# A two-helix minibinder against an MD-2-related protein

Picture a phenylalanine on a loop, with a proline on one side and a leucine on the other. It lay within the site we will explore today, on an MD-2-related lipid-recognition domain-containing protein from Sophophora.

Here is the target: MKFEFTNLKYENFDKEFCEFEYCYLKSINRTYKYLSLRVNLLQLPVTKFSVRFQMLKRFNGYKPFLYDTTVDGCKFLANQKINPVAGFFFGLFSKYSNINHTCPYEHDVIVDKVAVNTMNNGLTNVLPFPEGDYLYNITWIAYGKPRAVVKVFGTLS

And here is the starting binder, 77 residues long: NEEEIEELEEQLDEINEEAKMVDKKTEKKLEKIEKKAKKKGDKNAEKKIKKERRKFVKKMRKLAEKAEKVYEELEKQ

The structures and binding effects I describe all came from model predictions, and experiments might tell a different story. Every step altered only the binder and was compared with the baseline, the best design up to that point.

## Around target Lys81 and Ile82

We begin with p.Glu46Asp, after which the complex was predicted to form about as readily. This position on the binder's second helix made a salt bridge to target Lys81, and the shorter acid still reached it. The baseline stayed.

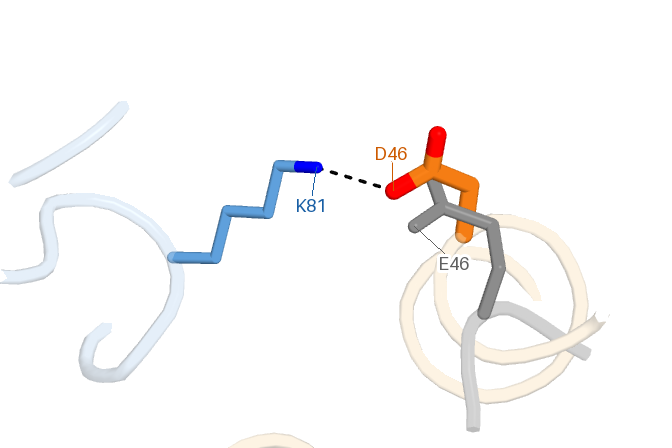
The p.Glu46Asp substitution by target Lys81, with the old side chain gray, the new one orange and target residues blue. The close-ups each come from a single predicted structure, whose polar contacts are dashed; the text counts only contacts that most of the models share.

In step two, p.Glu34Val+p.Glu75Asp seemed to leave predicted affinity intact. On the first helix, Val34 kept the contact with target Asn79 and added Ile82, a natural hydrophobic partner. On the second, Asp75 only grazed target Phe59, which the longer glutamate had leaned on. A gain and a loss may have cancelled, and neither substitution was kept.

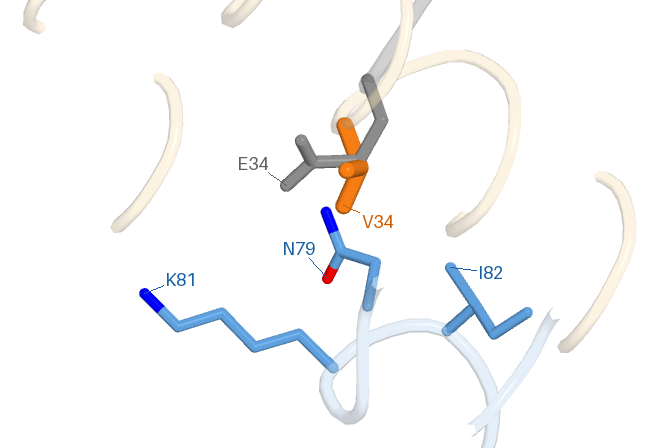
The p.Glu34Val substitution near target Asn79, Lys81 and Ile82.

## Target Pro64 to Tyr67 and nearby residues

Step three, p.Met60Trp+p.Ala67Leu, was predicted to be detrimental to binding and was dropped. Both second-helix residues gained contacts: Trp60 added target Val85 and Phe129 to Leu66 and Tyr67, while Leu67 added target Leu66 to Phe65. But the first helix lost hydrogen bonds, from Asn16 to the target's Pro64 backbone and from Asp23 to target Thr69. Perhaps the combined bulk displaced it.

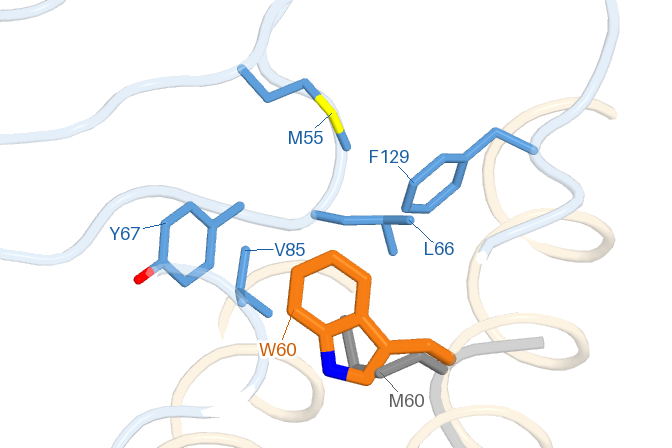
The p.Met60Trp substitution among target Leu66, Tyr67, Val85 and Phe129.

With p.Asn16His, the modelled complex formed more readily. Asparagine, on the first helix, had rested on target Pro64 and hydrogen-bonded to the backbone of Pro64 and Leu66. Histidine did all that and also lay against Leu66. I infer that a ring offering both polar atoms and a flat face suited this exposed backbone. This became the baseline.

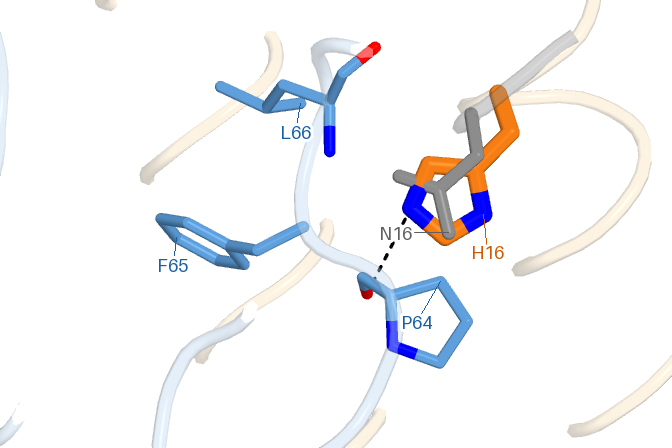
The p.Asn16His substitution beside target Pro64, Phe65 and Leu66.

Next, p.Glu27Arg+p.Arg61Met appeared to leave computed affinity unchanged. Binder Glu27 had only brushed target Ile82 and Asn83, whereas arginine settled against Asn83 and hydrogen-bonded to Thr69. Binder Met61 touched target Pro128 just as arginine had, so that contact apparently needed no charge. The pair was set aside.

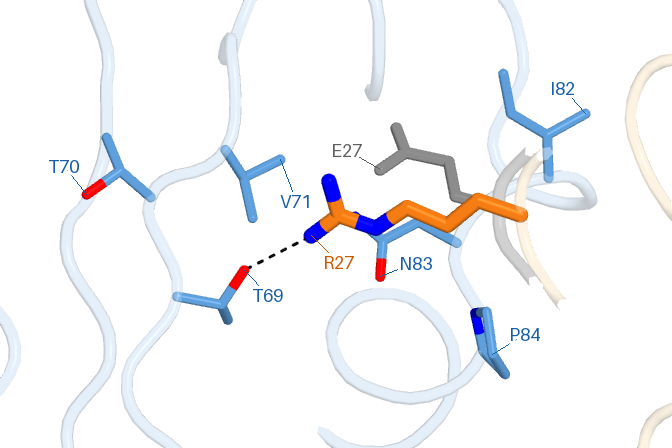
The p.Glu27Arg substitution near target Thr69, Ile82 and Asn83.

Step six, p.Ala67Phe+p.Glu68Gln, was predicted to be highly detrimental to binding. Binder Phe67 spread from target Phe65 onto Leu66, while binder His16 lost its packing on Pro64 and Leu66 and its hydrogen bond to Pro64. Meanwhile, Gln68 replaced a salt bridge to target Lys57 with a neutral hydrogen bond. Crowding, the lost charge or both could have been responsible. The baseline stood.

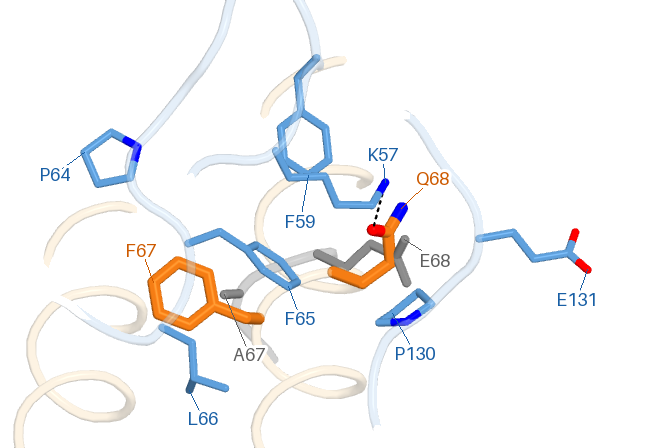
The p.Ala67Phe+p.Glu68Gln substitutions near target Lys57, Phe65, Leu66 and Pro130.

Upon p.His16Phe+p.Glu27Leu, the complex was predicted to form less readily. Binder Phe16 covered target Pro64, Phe65 and Leu66, but its side chain could make neither of histidine's hydrogen bonds. Leu27 came to rest on target Asn83. I suspect the missing bonds, though the two substitutions were not separated. Histidine stayed.

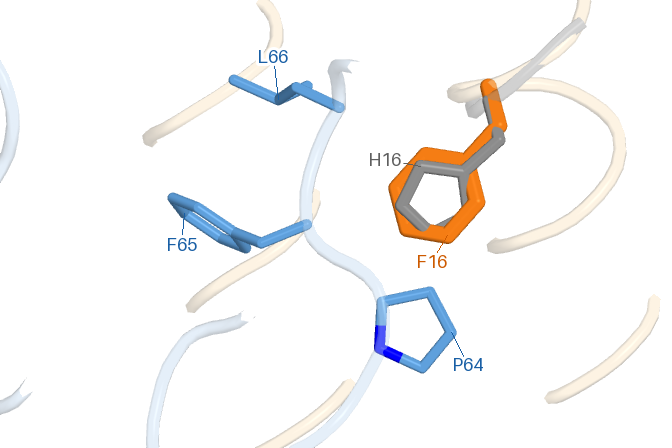
The p.His16Phe substitution against target Pro64, Phe65 and Leu66.

## From target Pro84 across to Pro130

In step eight, p.Phe56Lys seemed to diminish predicted affinity. The phenylalanine, on the binder's second helix, had nestled against target Tyr67, Pro84 and Val85. Lysine hardly reached the first two and lost Val85. A flexible, charged chain was presumably a poor replacement for a ring on this hydrophobic patch, and it was discarded.

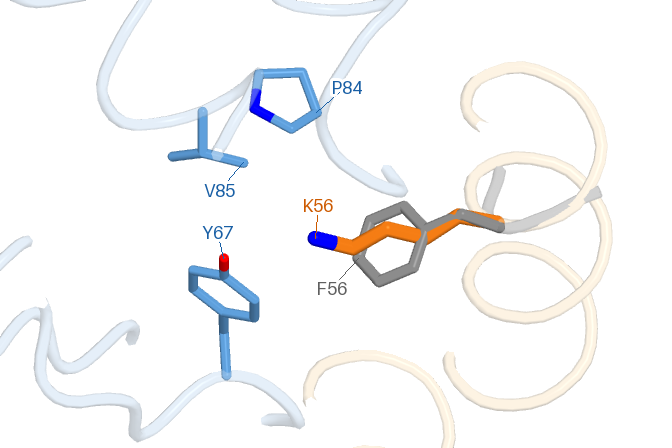
The p.Phe56Lys substitution by target Tyr67, Pro84 and Val85.

Then came p.Val57Phe+p.Glu65Phe, which was predicted to benefit binding. Binder Val57 had touched target Pro128, and its replacement reached Phe88 and Val126 instead. Binder Glu65 had no steady partner, but phenylalanine there met target Phe129 and Pro130. Burying more nonpolar surface plausibly outweighed the loss of the bond from binder His16 to target Pro64. I cannot credit either ring alone, and both entered the baseline.

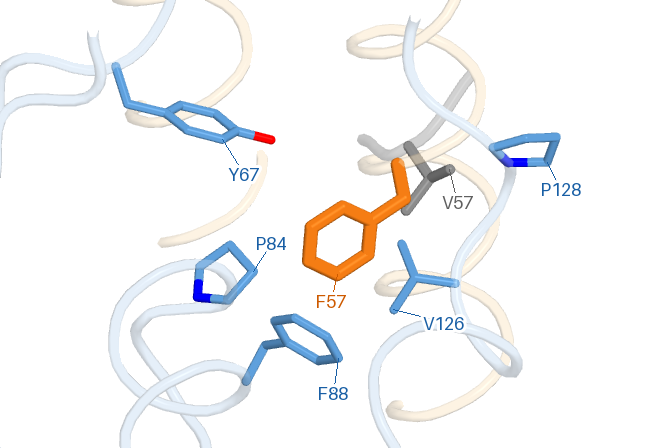
The p.Val57Phe substitution near target Phe88, Val126 and Pro128.

## Target Leu66, Tyr67 and Lys57

With p.Met60Gln, the modelled complex formed about as readily. Methionine had touched target Leu66 and Tyr67, and the similarly sized but polar glutamine kept only Tyr67. That binder position's contact with Leu66 thus looked dispensable, though methionine remained.

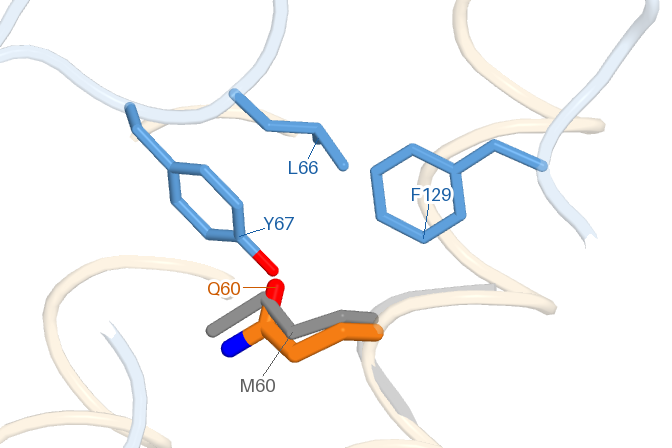
The p.Met60Gln substitution beside target Leu66, Tyr67 and Phe129.

Step eleven, p.Glu68Asp, appeared to preserve computed affinity. Aspartate kept the salt bridge to target Lys57 and the contacts with Phe59 and Pro130, and added target Phe65. Either acid apparently served, so the baseline was unchanged.

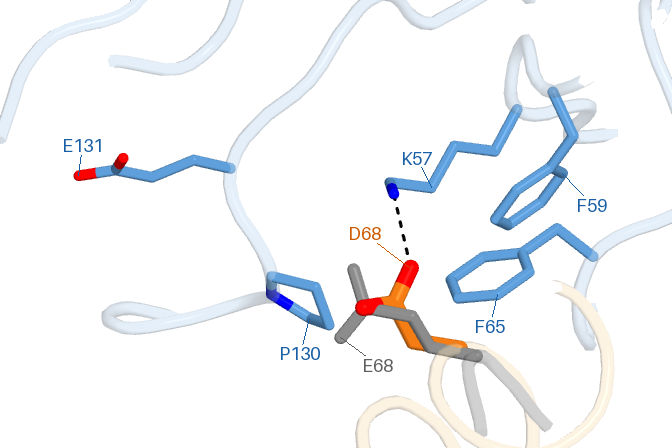
The p.Glu68Asp substitution among target Lys57, Phe59, Phe65 and Pro130.

Next, p.Ala19Arg was predicted to be neutral for binding. Alanine, on the first helix, had scarcely met target Leu66. Arginine hydrogen-bonded to that residue's backbone and lay along target Tyr67, but binder His16 lost its own hold on Leu66. It looked like one residue taking over another's job, and it was not adopted.

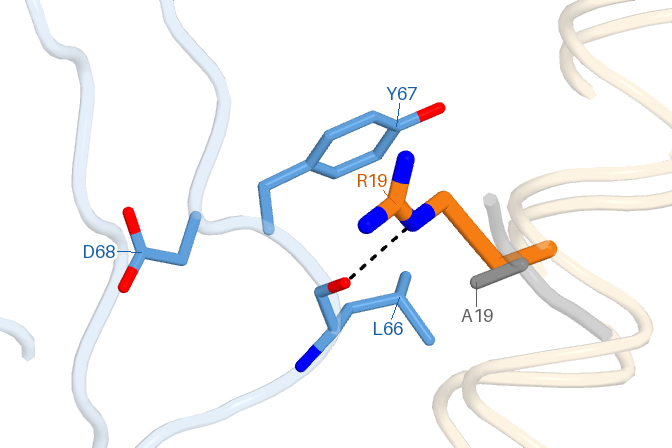
The p.Ala19Arg substitution near target Leu66, Tyr67 and Asp68.

What about p.Met60Gln+p.Glu68Asp together? The complex was again expected to form about as readily. Binder Gln60 gave up target Leu66 but this time hydrogen-bonded to Tyr67, while binder Asp68 held the bridge to target Lys57. Two tolerated substitutions did not add up to an advance.

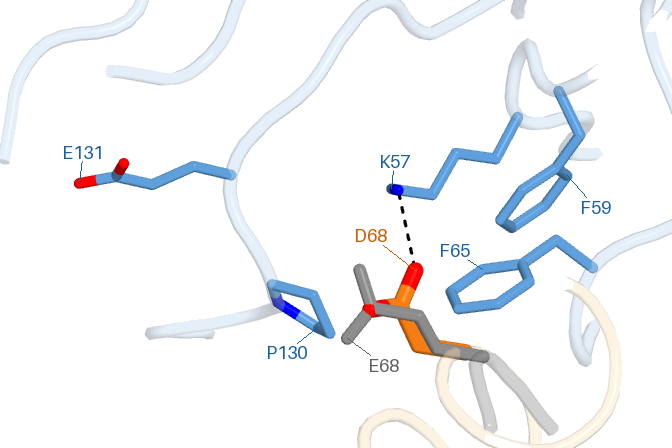
The p.Glu68Asp substitution near target Lys57, Phe59 and Pro130.

In step fourteen, p.Glu68Asp+p.Glu72Lys seemed to leave predicted affinity intact. The salt bridge from position 68 survived. Binder Glu72 had lacked a steady partner, and lysine reached target Phe59 but brought its positive charge close to target Lys57. Repulsion may have offset the new packing, and the baseline held.

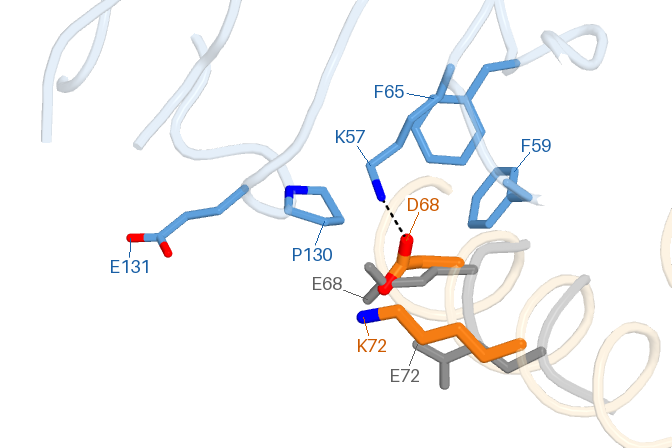
The p.Glu68Asp+p.Glu72Lys substitutions around target Lys57 and Phe59.

## Target Lys81 to Pro84, and Leu66

The pair p.Glu27Gly+p.Arg53His was likely neutral for binding, according to the prediction. In this baseline, binder Glu27 touched target Ile82 and hydrogen-bonded to Asn83, and glycine surrendered nearly all of that. Binder His53, replacing an unengaged arginine, bonded to the target's Lys81 backbone and lay against Lys81 and Pro84. This was possibly an even trade, and neither was retained.

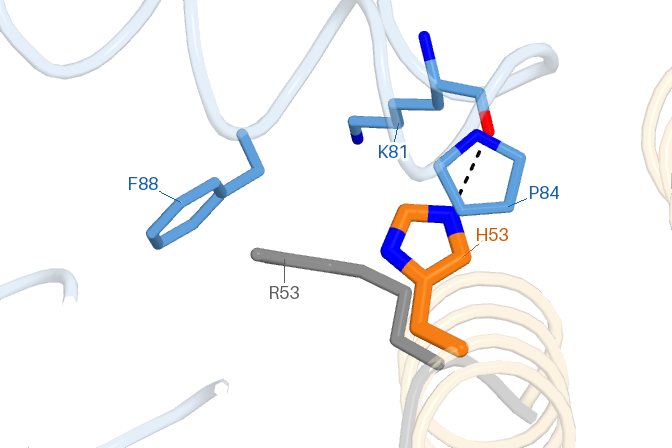
The p.Arg53His substitution by target Lys81, Pro84 and Phe88.

Upon p.Leu63Ile, the modelled complex formed about as readily. Both isomers, on the binder's second helix, only skimmed target Leu66, so moving the branch presumably changed little. Leucine stayed.

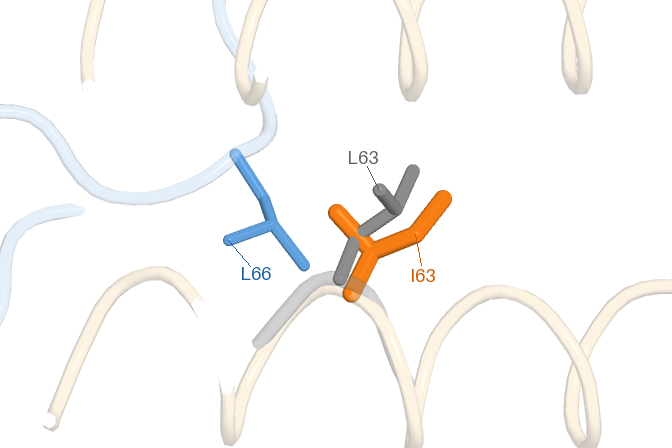
The p.Leu63Ile substitution near target Leu66.

Step seventeen, p.Glu31Ala+p.Met60Tyr, appeared to leave computed affinity where it was. Binder Ala31 largely let go of target Ile82, while Tyr60 kept methionine's partners, target Leu66 and Tyr67. Binder His16 even regained its bond to target Pro64. So an aromatic ring could fit at position 60, although the pair did not displace the baseline.

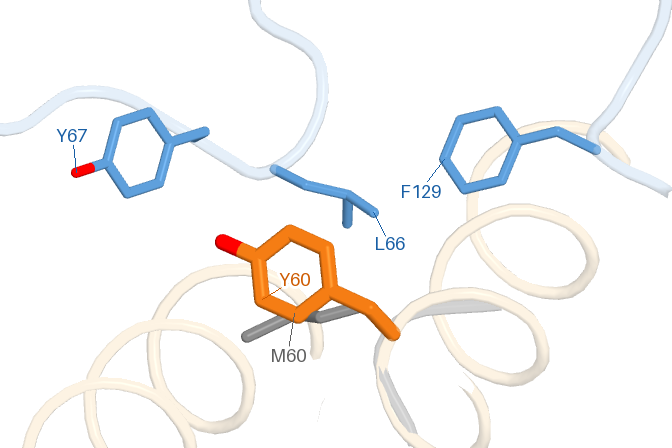
The p.Met60Tyr substitution beside target Leu66, Tyr67 and Phe129.

In step eighteen, p.Glu31Lys was predicted to be neutral for binding and was not kept. Lysine rested on target Ile82 as glutamate had, suggesting that charge mattered little at this spot on the first helix.

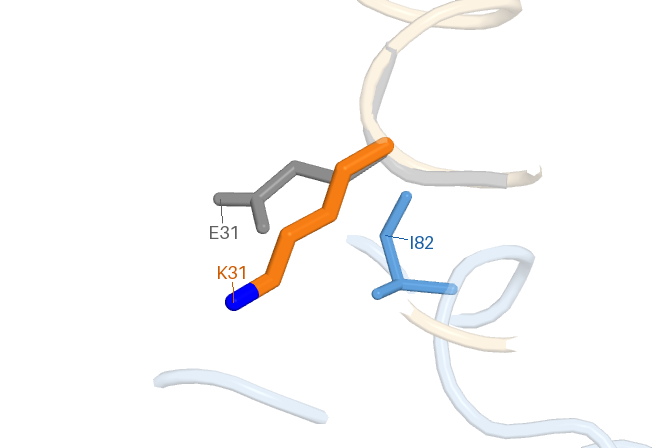
The p.Glu31Lys substitution against target Ile82.

## The interface as a whole

The best design carried p.Asn16His+p.Val57Phe+p.Glu65Phe. It was predicted to bind better than the starting design, with a confidently modelled interface.

Here is its sequence: NEEEIEELEEQLDEIHEEAKMVDKKTEKKLEKIEKKAKKKGDKNAEKKIKKERRKFFKKMRKLAFKAEKVYEELEKQ

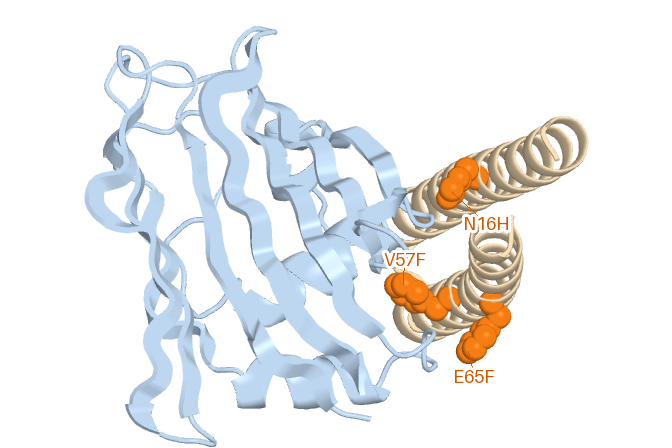
The whole final complex, with the target pale blue, the binder pale orange and side chains that differ from the start as orange spheres.

So what did this target want? The predictions favored aromatic rings on the binder's second helix: Phe56 on target Pro84 and Val85, and, as a pair, Phe57 on target Phe88 and Val126 with Phe65 on target Phe129 and Pro130. They favored histidine at binder position 16, which could both pack and hydrogen-bond to the target's Leu66 backbone. They were consistent with keeping a small residue at binder position 67 and an acid at 68, facing target Lys57. Binder Tyr71 also lay against target Phe59 and Phe65, but was never varied.

Binder positions 27, 31 and 60 accepted quite different side chains. The predictions argued against lysine at 56 and, less cleanly because the substitutions came in pairs, against added bulk at 67, tryptophan at 60, or removing the hydrogen bonding at 16 or the charge at 68.